Changes to a minibinder against a HEPN domain protein

A phenylalanine sat on a helix of the target, a HEPN domain-containing protein from a Saprospiraceae bacterium, with nonpolar, amide and charged side chains nearby. A 78-residue minibinder with two helices was varied against this target. All structures and binding effects described here were predicted by computation, and none was measured.

Target sequence: MVNQNVQQLLAEGSDLVHFAEQELTRANEDVVTFLACNNIKRAINNYLSAYIESNGLNTPHNPTPDNLLRMCQSLDKKFANLDFHALSCSHEKGANNFCLEVEHVQECLDLAYMTRNLVIDKIKI

Starting binder sequence: NKTEEIKKIEKEIGKLFKELRATFANLKRLLKELKKVPAGSPEAKELKKKIKNAISKIEDLLIKINDKYLELARKRRQ

A model of the two together, with the target as the first chain:
């Protein structure tokens, strides 16, 4: 049975993906890549957290895509098929690999779709 | 009054987006300028300060915008 918090995490993840999709429909010069990238990373966090909570576990402190993925991999080896290298760009202070390219954000969005599809497949039981 | 709450959230999001787009355009300009000056120069140091400030402002705006987006989606879903 899928509890209410798991359902909310999935719905909010899909809302965040939708907002990233809307931002990417703008002309390239108008796209705020930081916004789309942030929405995508939060969506991935939501999807992975939904899977973890569907297994009766608590998410780690200060969740990131990487630490959530490692936890999901410990629960199901299929999560090892997800490669999060596309999420390595940053808009934080001191970073030198800023998320400025629309094409890179599209790669991150595709990864969010893969993550969502895997999570939904694994929790529909 | 859900309609009024939704319109208020949409207006707040619009204001935040205008500020975000202006700050992001400024950040991209500053990054281009930084590439044109010698590393370690006084000009580079000043540009790095402006870049750090712009990034901090963008981070604050992203948090506010994302929270408003989720609030809007929840209101529409009711």
């Amino acid at each position: 049975m899928v509890n209410q918090n798991v359902q909310q995490l999935l719905a909010e993840g899909s809302d965040l993906v939708h907002f990233a999709e809307q931002e990417l429909t703008r002309a390239n010069e108008d796209v705020v890549t930081f916004l789309a990238c942030n929405n995508i990373k939060r969506a991935i966090n939501n999807y992975l957290s939904a899977y973890i909570e569907s297994n009766g576990l608590n998410t780690p402190h200060n969740p990131t895509p990487d630490n959530l993925l490692r936890m999901c991999q410990s629960l199901d080896k299929k999560f090892a098929n997800l490669d999060f290298h596309a999420l390595s760009c940053s808009h934080e202070k001191g970073a030198n690999n800023f998320c400025l390219e629309v094409e890179h954000v599209q790669e991150c969005l595709d990864l969010a779709y893969m993550t969502r599809n895997l999570v939904i497949d694994k929790i529909k039981i | 009054n859900k309609t009024e709450e939704i319109k208020k959230i949409e207006k707040e999001i619009g204001k935040l987006f205008k500020e975000l787009r202006a700050t992001f355009a400024n950040l991209k300009r500053l990054l281009k300028e930084l590439k044109k000056v010698p590393a370690g120069s006084p000009e580079a140091k000043e540009l790095k300060k402006k870049i750090k400030n712009a990034i901090s402002k963008i981070e604050d705006l992203l948090i506010k915008i994302n929270d408003k987006y989720l609030e809007l989606a929840r209101k529409r879903r009711q």

The phenylalanine was target F34. Each variant was made from the template, meaning the best binder so far, beginning with the starting design, which had no reliable placement on the target.

The I55R, L62F and R74M form of the binder was predicted to grip the target less tightly. Like the template, it could not be placed with confidence, so no contacts explained the effect of these second-helix changes.

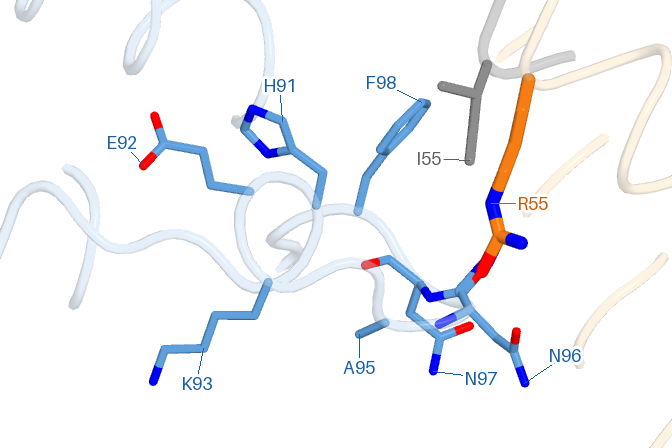
I55R is shown near target H91, E92, K93 and F98, with the old side chain gray, the new one orange and target residues blue. Throughout, dashed lines are the polar contacts of just the one model drawn; the description keeps to bonds found in a majority of the models.

With I58V and L62I, the binder was predicted to far outperform the template. It now had a defined position, with V58 against target F34 and I62 against target F34, L35 and N38. Both second-helix changes preserved nonpolar character, suggesting that shape mattered, although their effects were not separated. This became the template.

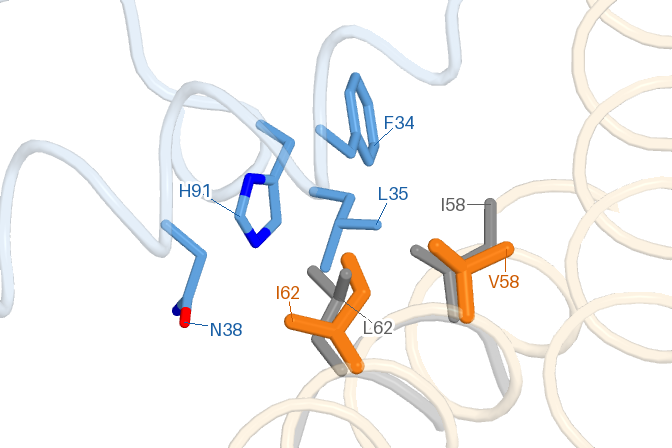
L62I and I58V are shown near target F34, L35, N38 and H91.

For F17S with F24L, modelled binding was greatly weakened. On the first helix, F17 had rested on target L35, and F24 on target V32, F34 and L100. Removing both rings probably cost nonpolar packing, and the binder's position became uncertain.

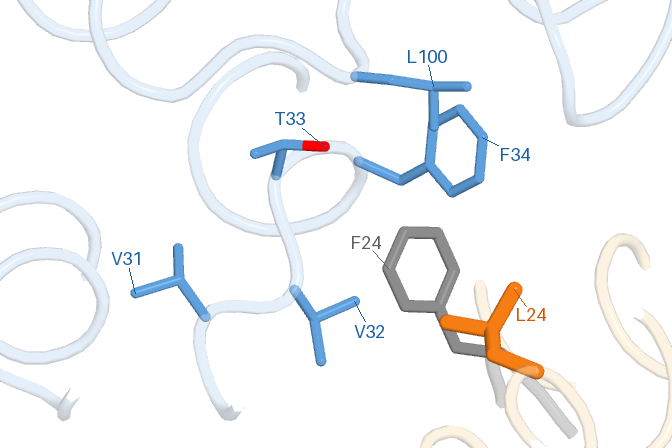
F24L is shown near target V32, F34 and L100.

In the D67E variant, the binder's predicted hold was about unchanged. Glutamate is one carbon longer than aspartate but equally charged, and it kept the salt bridge from the second helix to target R42. The template retained D67.

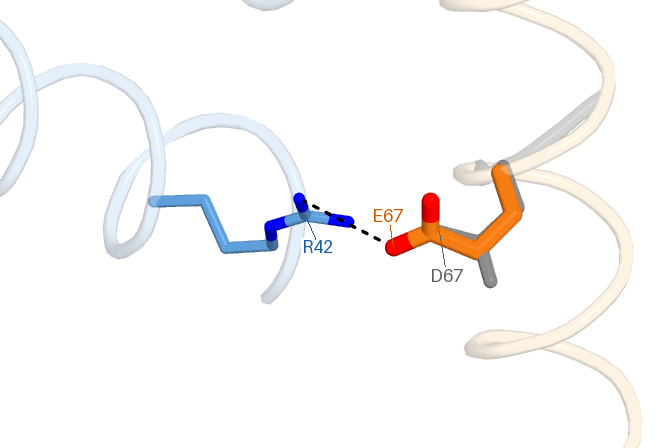
D67E is shown beside target R42.

Much weaker binding was computed for L20D, K28N and L70R, with no dependable placement. L20 had lain against target V32 and L35, and L70 against target E12 and L16, while K28 only grazed target E29. Putting charges in place of two packed leucines was a plausible cause.

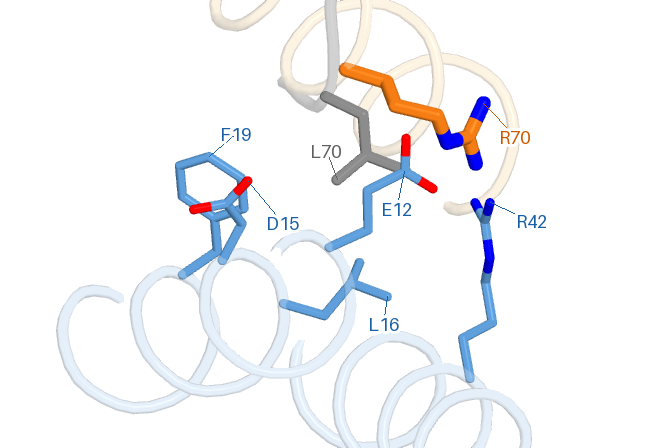
L70R is shown near target E12, D15 and L16, with the variant laid onto the earlier design's pose.

L20F was predicted to make the binder bind far worse, and left its position unresolved. Phenylalanine is nonpolar like leucine, so the likely problem was fitting a large, rigid ring against target V32 and L35.

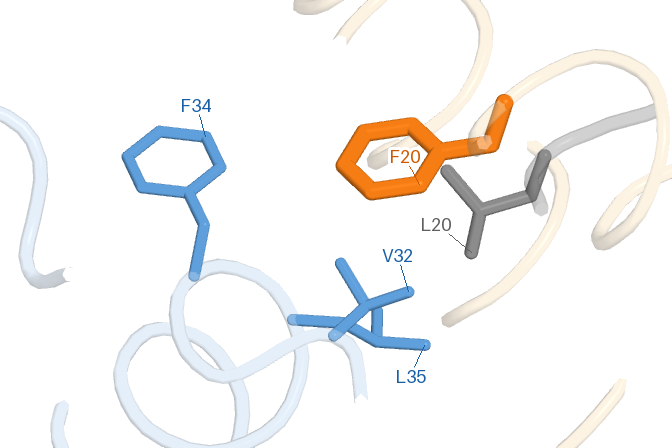
L20F is shown near target V32, F34 and L35.

The F24R form was expected to grip far less tightly. The ring had met target V32, F34 and L100, a greasy patch that presumably offered arginine's charge no compensation for leaving water. No reliable complex emerged.

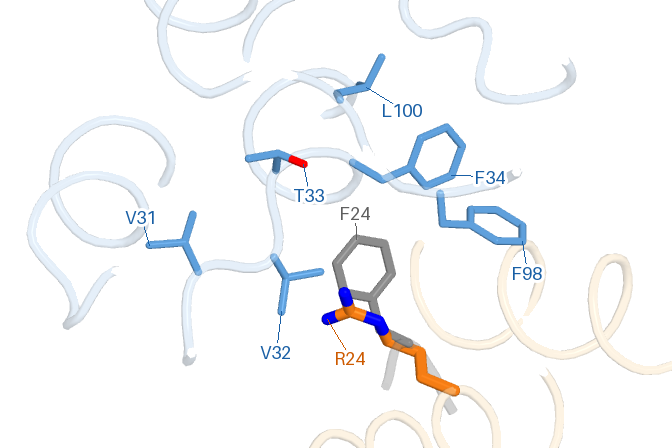
F24R is shown near target V32, F34, F98 and L100.

With F17V and L27E, the binder fell far below the template in the prediction. V17 lost contact with target L35, and E27 only brushed target N96 and F98, where leucine had packed against target F34. Binder I65 picked up target L35, while I55 lost target F98. Poorer nonpolar coverage by the first helix probably outweighed that gain.

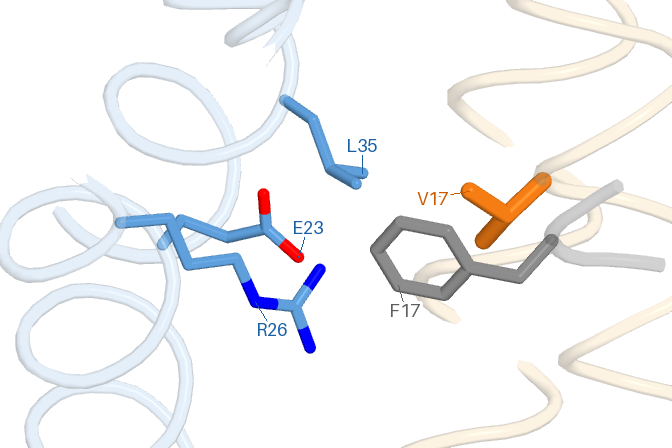
F17V is shown near target E23, R26 and L35.

For E59V with I62F, computed binding was sharply weakened, and the placement became uncertain. E59 had only skimmed target H91 and E92, whereas I62 had nestled against target F34, L35 and N38. Crowding by the new ring seemed the likelier cause, though it was not tested alone.

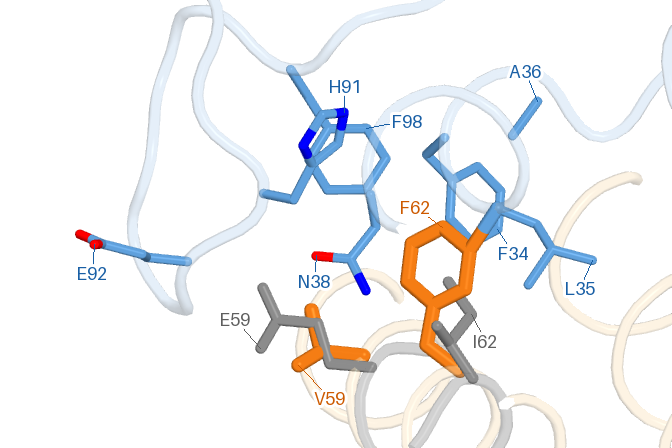
I62F and E59V are shown near target F34, L35, N38, H91 and E92.

In the F24H, K49E and E59Q variant, the modelled hold was far weaker, with no settled position. K49 had made no lasting contact and E59 very little, so suspicion fell on the smaller, more polar histidine facing target V32, F34 and L100.

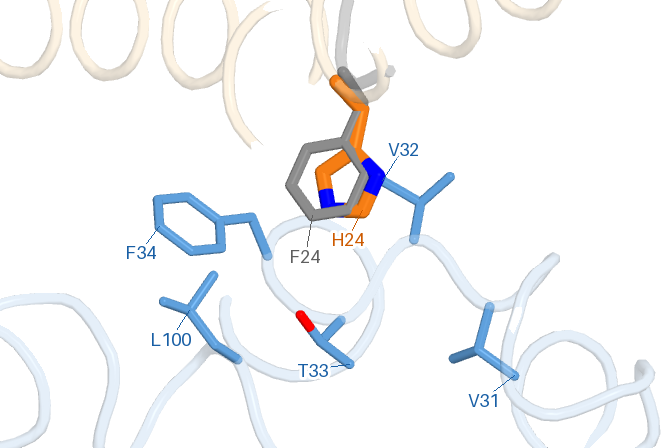
F24H is shown near target V32, F34 and L100.

Weaker binding was computed for I51V with R77G. Neither residue at binder position 51 touched the target steadily, but glycine removed the salt bridge from the end of the second helix to target D15. That loss may have outweighed a new hydrogen bond from K28 to the target E29 backbone and new packing of K52 against target K93.

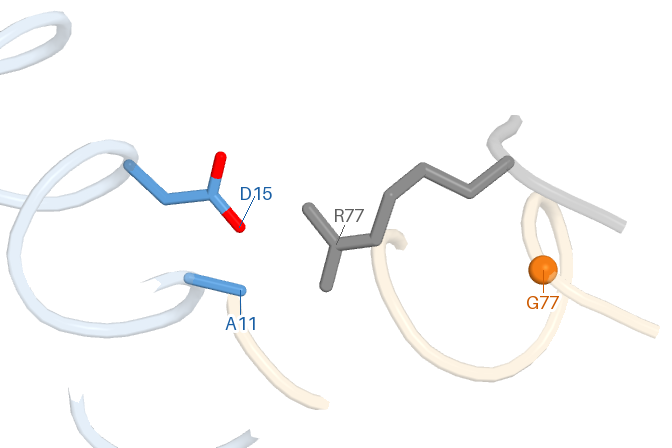
R77G is shown near target A11 and D15.

D67T was predicted to make the binder bind far better. Threonine gave up the salt bridge to target R42 and made no steady contact itself. Elsewhere, binder F17 and I65 gained packing against target F19, and Y69 against target D15. The benefit therefore seemed indirect, perhaps from a small shift in how the helices sat. This became the template.

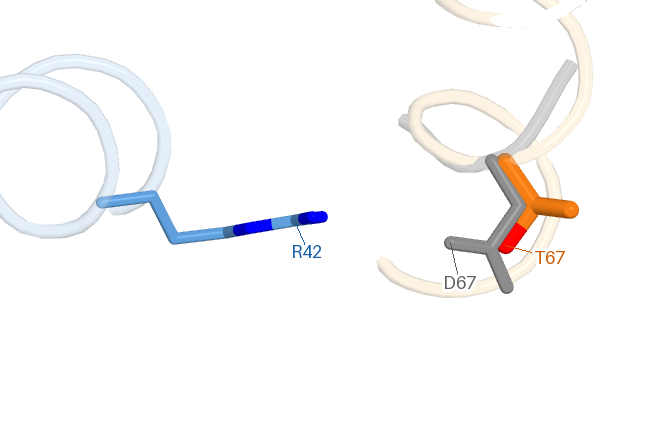
D67T is shown beside target R42.

The F17M, F24H and K49A form was predicted to grip less tightly. M17 kept target L35 but lost F19, and H24 kept target V32 and F34 but lost L100. Binder position 49 stayed out of contact, while the recently gained I65 and Y69 contacts disappeared. Thinner packing was a reasonable explanation.

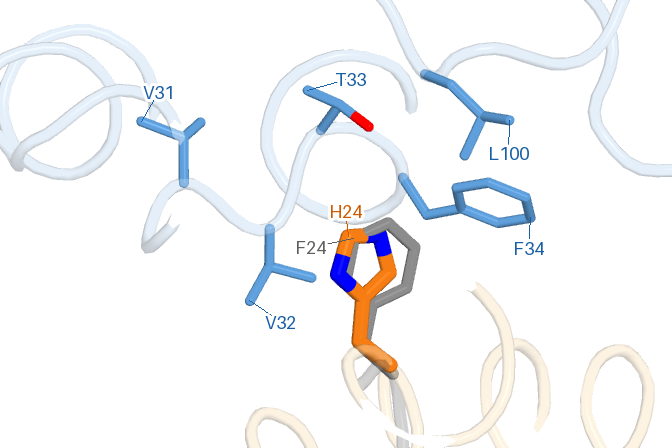
F24H is shown near target V32, F34 and L100.

With L31I, I55M and E59D, the binder underperformed the template in the calculation. I31 retained target L100, M55 moved to target H91 and E92, and D59 preserved a hydrogen bond to target H91. Binder positions 31 and 55 both lost target F98, which probably left that ring poorly covered.

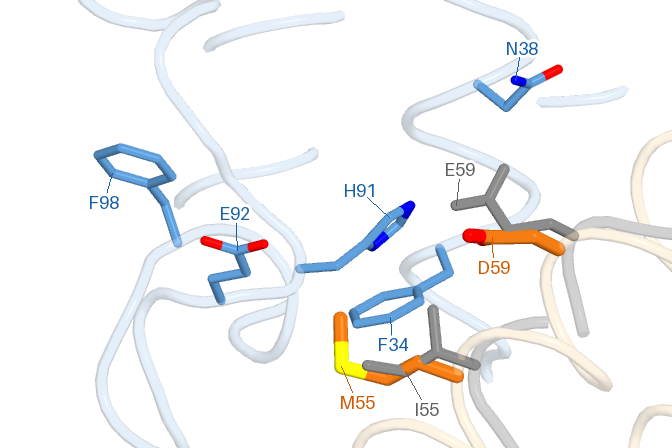
I55M and E59D are shown near target H91, E92 and F98.

For L27F, K52D and S56D, predicted binding improved. F27 spanned target F34 and F98, where leucine had reached only F34. Binder positions 52 and 56, previously without steady contacts, now met target K93, with D56 forming a salt bridge, and E59 added packing against target H91. Both aromatic packing and charge pairing could have helped. All three changes entered the template.

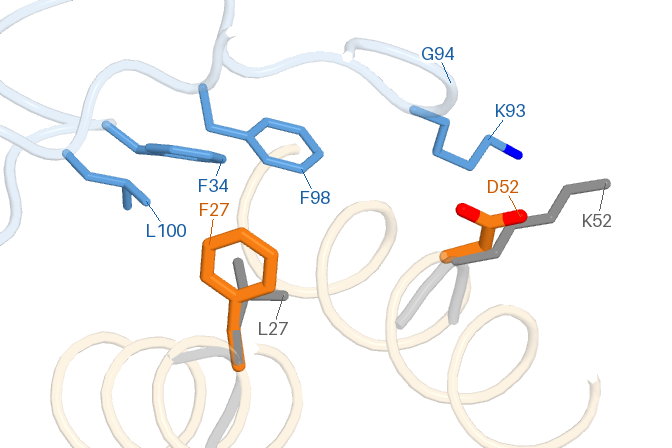
L27F and K52D are shown near target F34, K93 and F98.

In the F17M, V58I and N66Q variant, the computed hold was stronger. The longer Q66 kept hydrogen bonds to target N38 and N39 and added target R42, a plausible source of the gain. I58 still met target F34, while M17 kept target L35 but lost F19, and E59 lost target H91. This became the template, restoring the original isoleucine at 58.

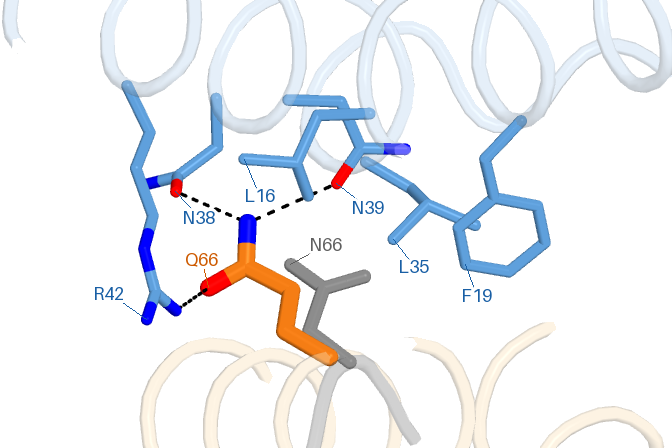
N66Q is shown near target N38, N39 and R42.

Much weaker binding was computed for F27W with I62L. W27 added target L100 to its contacts with F34 and F98, while L62 kept target F34 and L35 but lost N38. Tryptophan may have been too bulky, or leucine, which branches farther from the backbone than isoleucine, may have fitted poorly. The latter reading agreed with the earlier gain that included L62I.

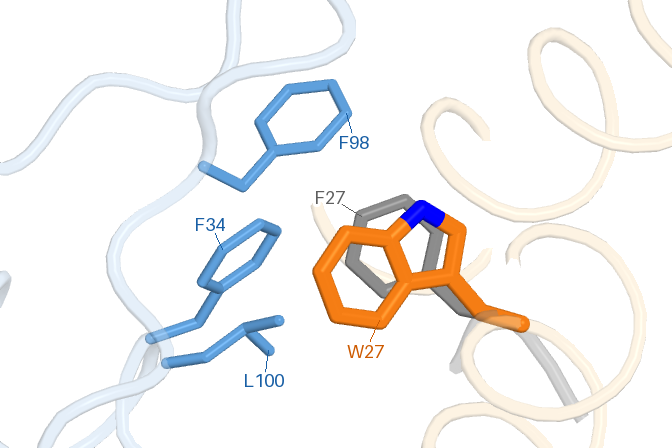
F27W is shown near target F34, F98 and L100.

I55V made little difference to predicted binding. The smaller valine kept target K93 and F98 and added E92, apparently preserving the useful packing, while binder R21 lost its hydrogen bond to the target D30 backbone. The template retained I55.

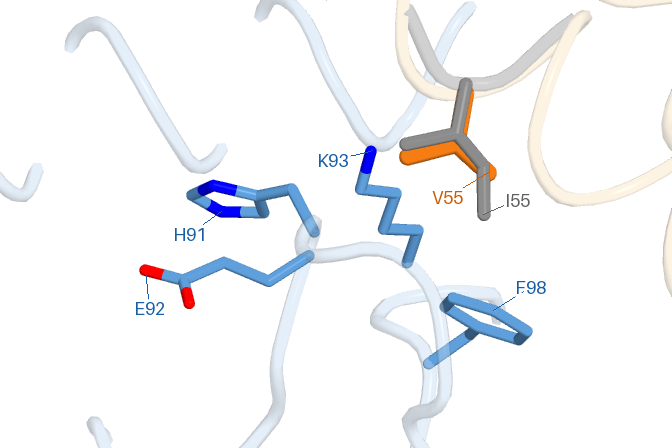
I55V is shown near target E92, K93 and F98.

The L20P, F24M and I55R form was expected to grip far less tightly. P20 lost target L35 and only grazed V32, and proline may also have distorted the first helix. M24 kept target F34 but lost V32. R55 left target F98, lying along H91, E92 and K93 and hydrogen bonding to the H91 backbone. New contacts from binder R21, F27 and E59 came with the loss of D56's salt bridge to target K93 and I65's packing against target F19. No single change could be blamed.

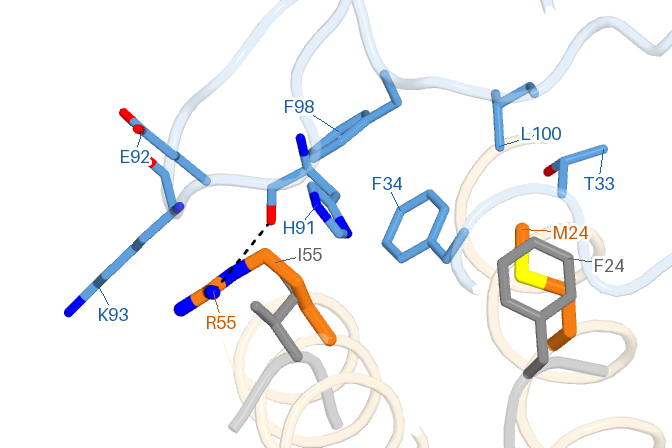
I55R and F24M are shown near target F34, H91, E92, K93 and F98.

The best design carried F17M, L27F, K52D, S56D, L62I, N66Q and D67T, and was predicted to bind far better than the start, with a confidently modelled interface.

Final binder sequence: NKTEEIKKIEKEIGKLMKELRATFANFKRLLKELKKVPAGSPEAKELKKKIDNAIDKIEDLIIKIQTKYLELARKRRQ

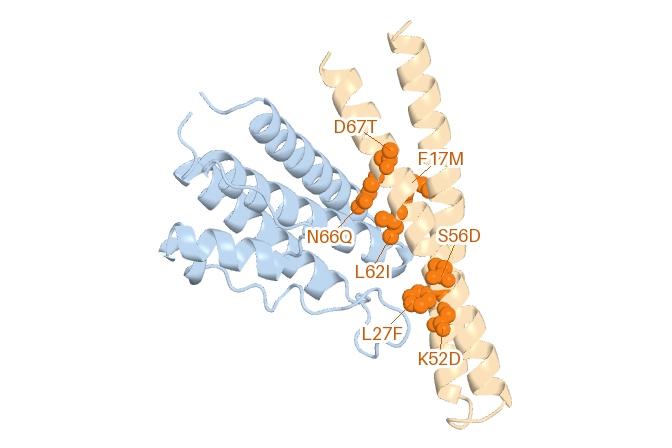
The whole final complex is shown with the target pale blue, the binder pale orange and side chains that differ from the start as orange spheres.

The predictions favored a closely fitted nonpolar surface over target V32, F34, L35, F98 and L100. On the binder, that meant leucine at 20 and 31, phenylalanine at 24 and 27, isoleucine at 62, isoleucine or valine at 55 and 58, and phenylalanine or methionine at 17. Single changes supported the preferences at 20, 24 and 55, while the others were inferred from combined changes.

Around that core, the favored designs placed an acid at 56 beside target K93, glutamine at 66 beside target N38, N39 and R42, and arginine at 77 beside target D15. Threonine at binder position 67 was preferred to either acid, despite the lost salt bridge. The predictions argued against charges or proline in the core, a ring at 20 or 62, much smaller side chains at 17, and changes that uncovered target F98.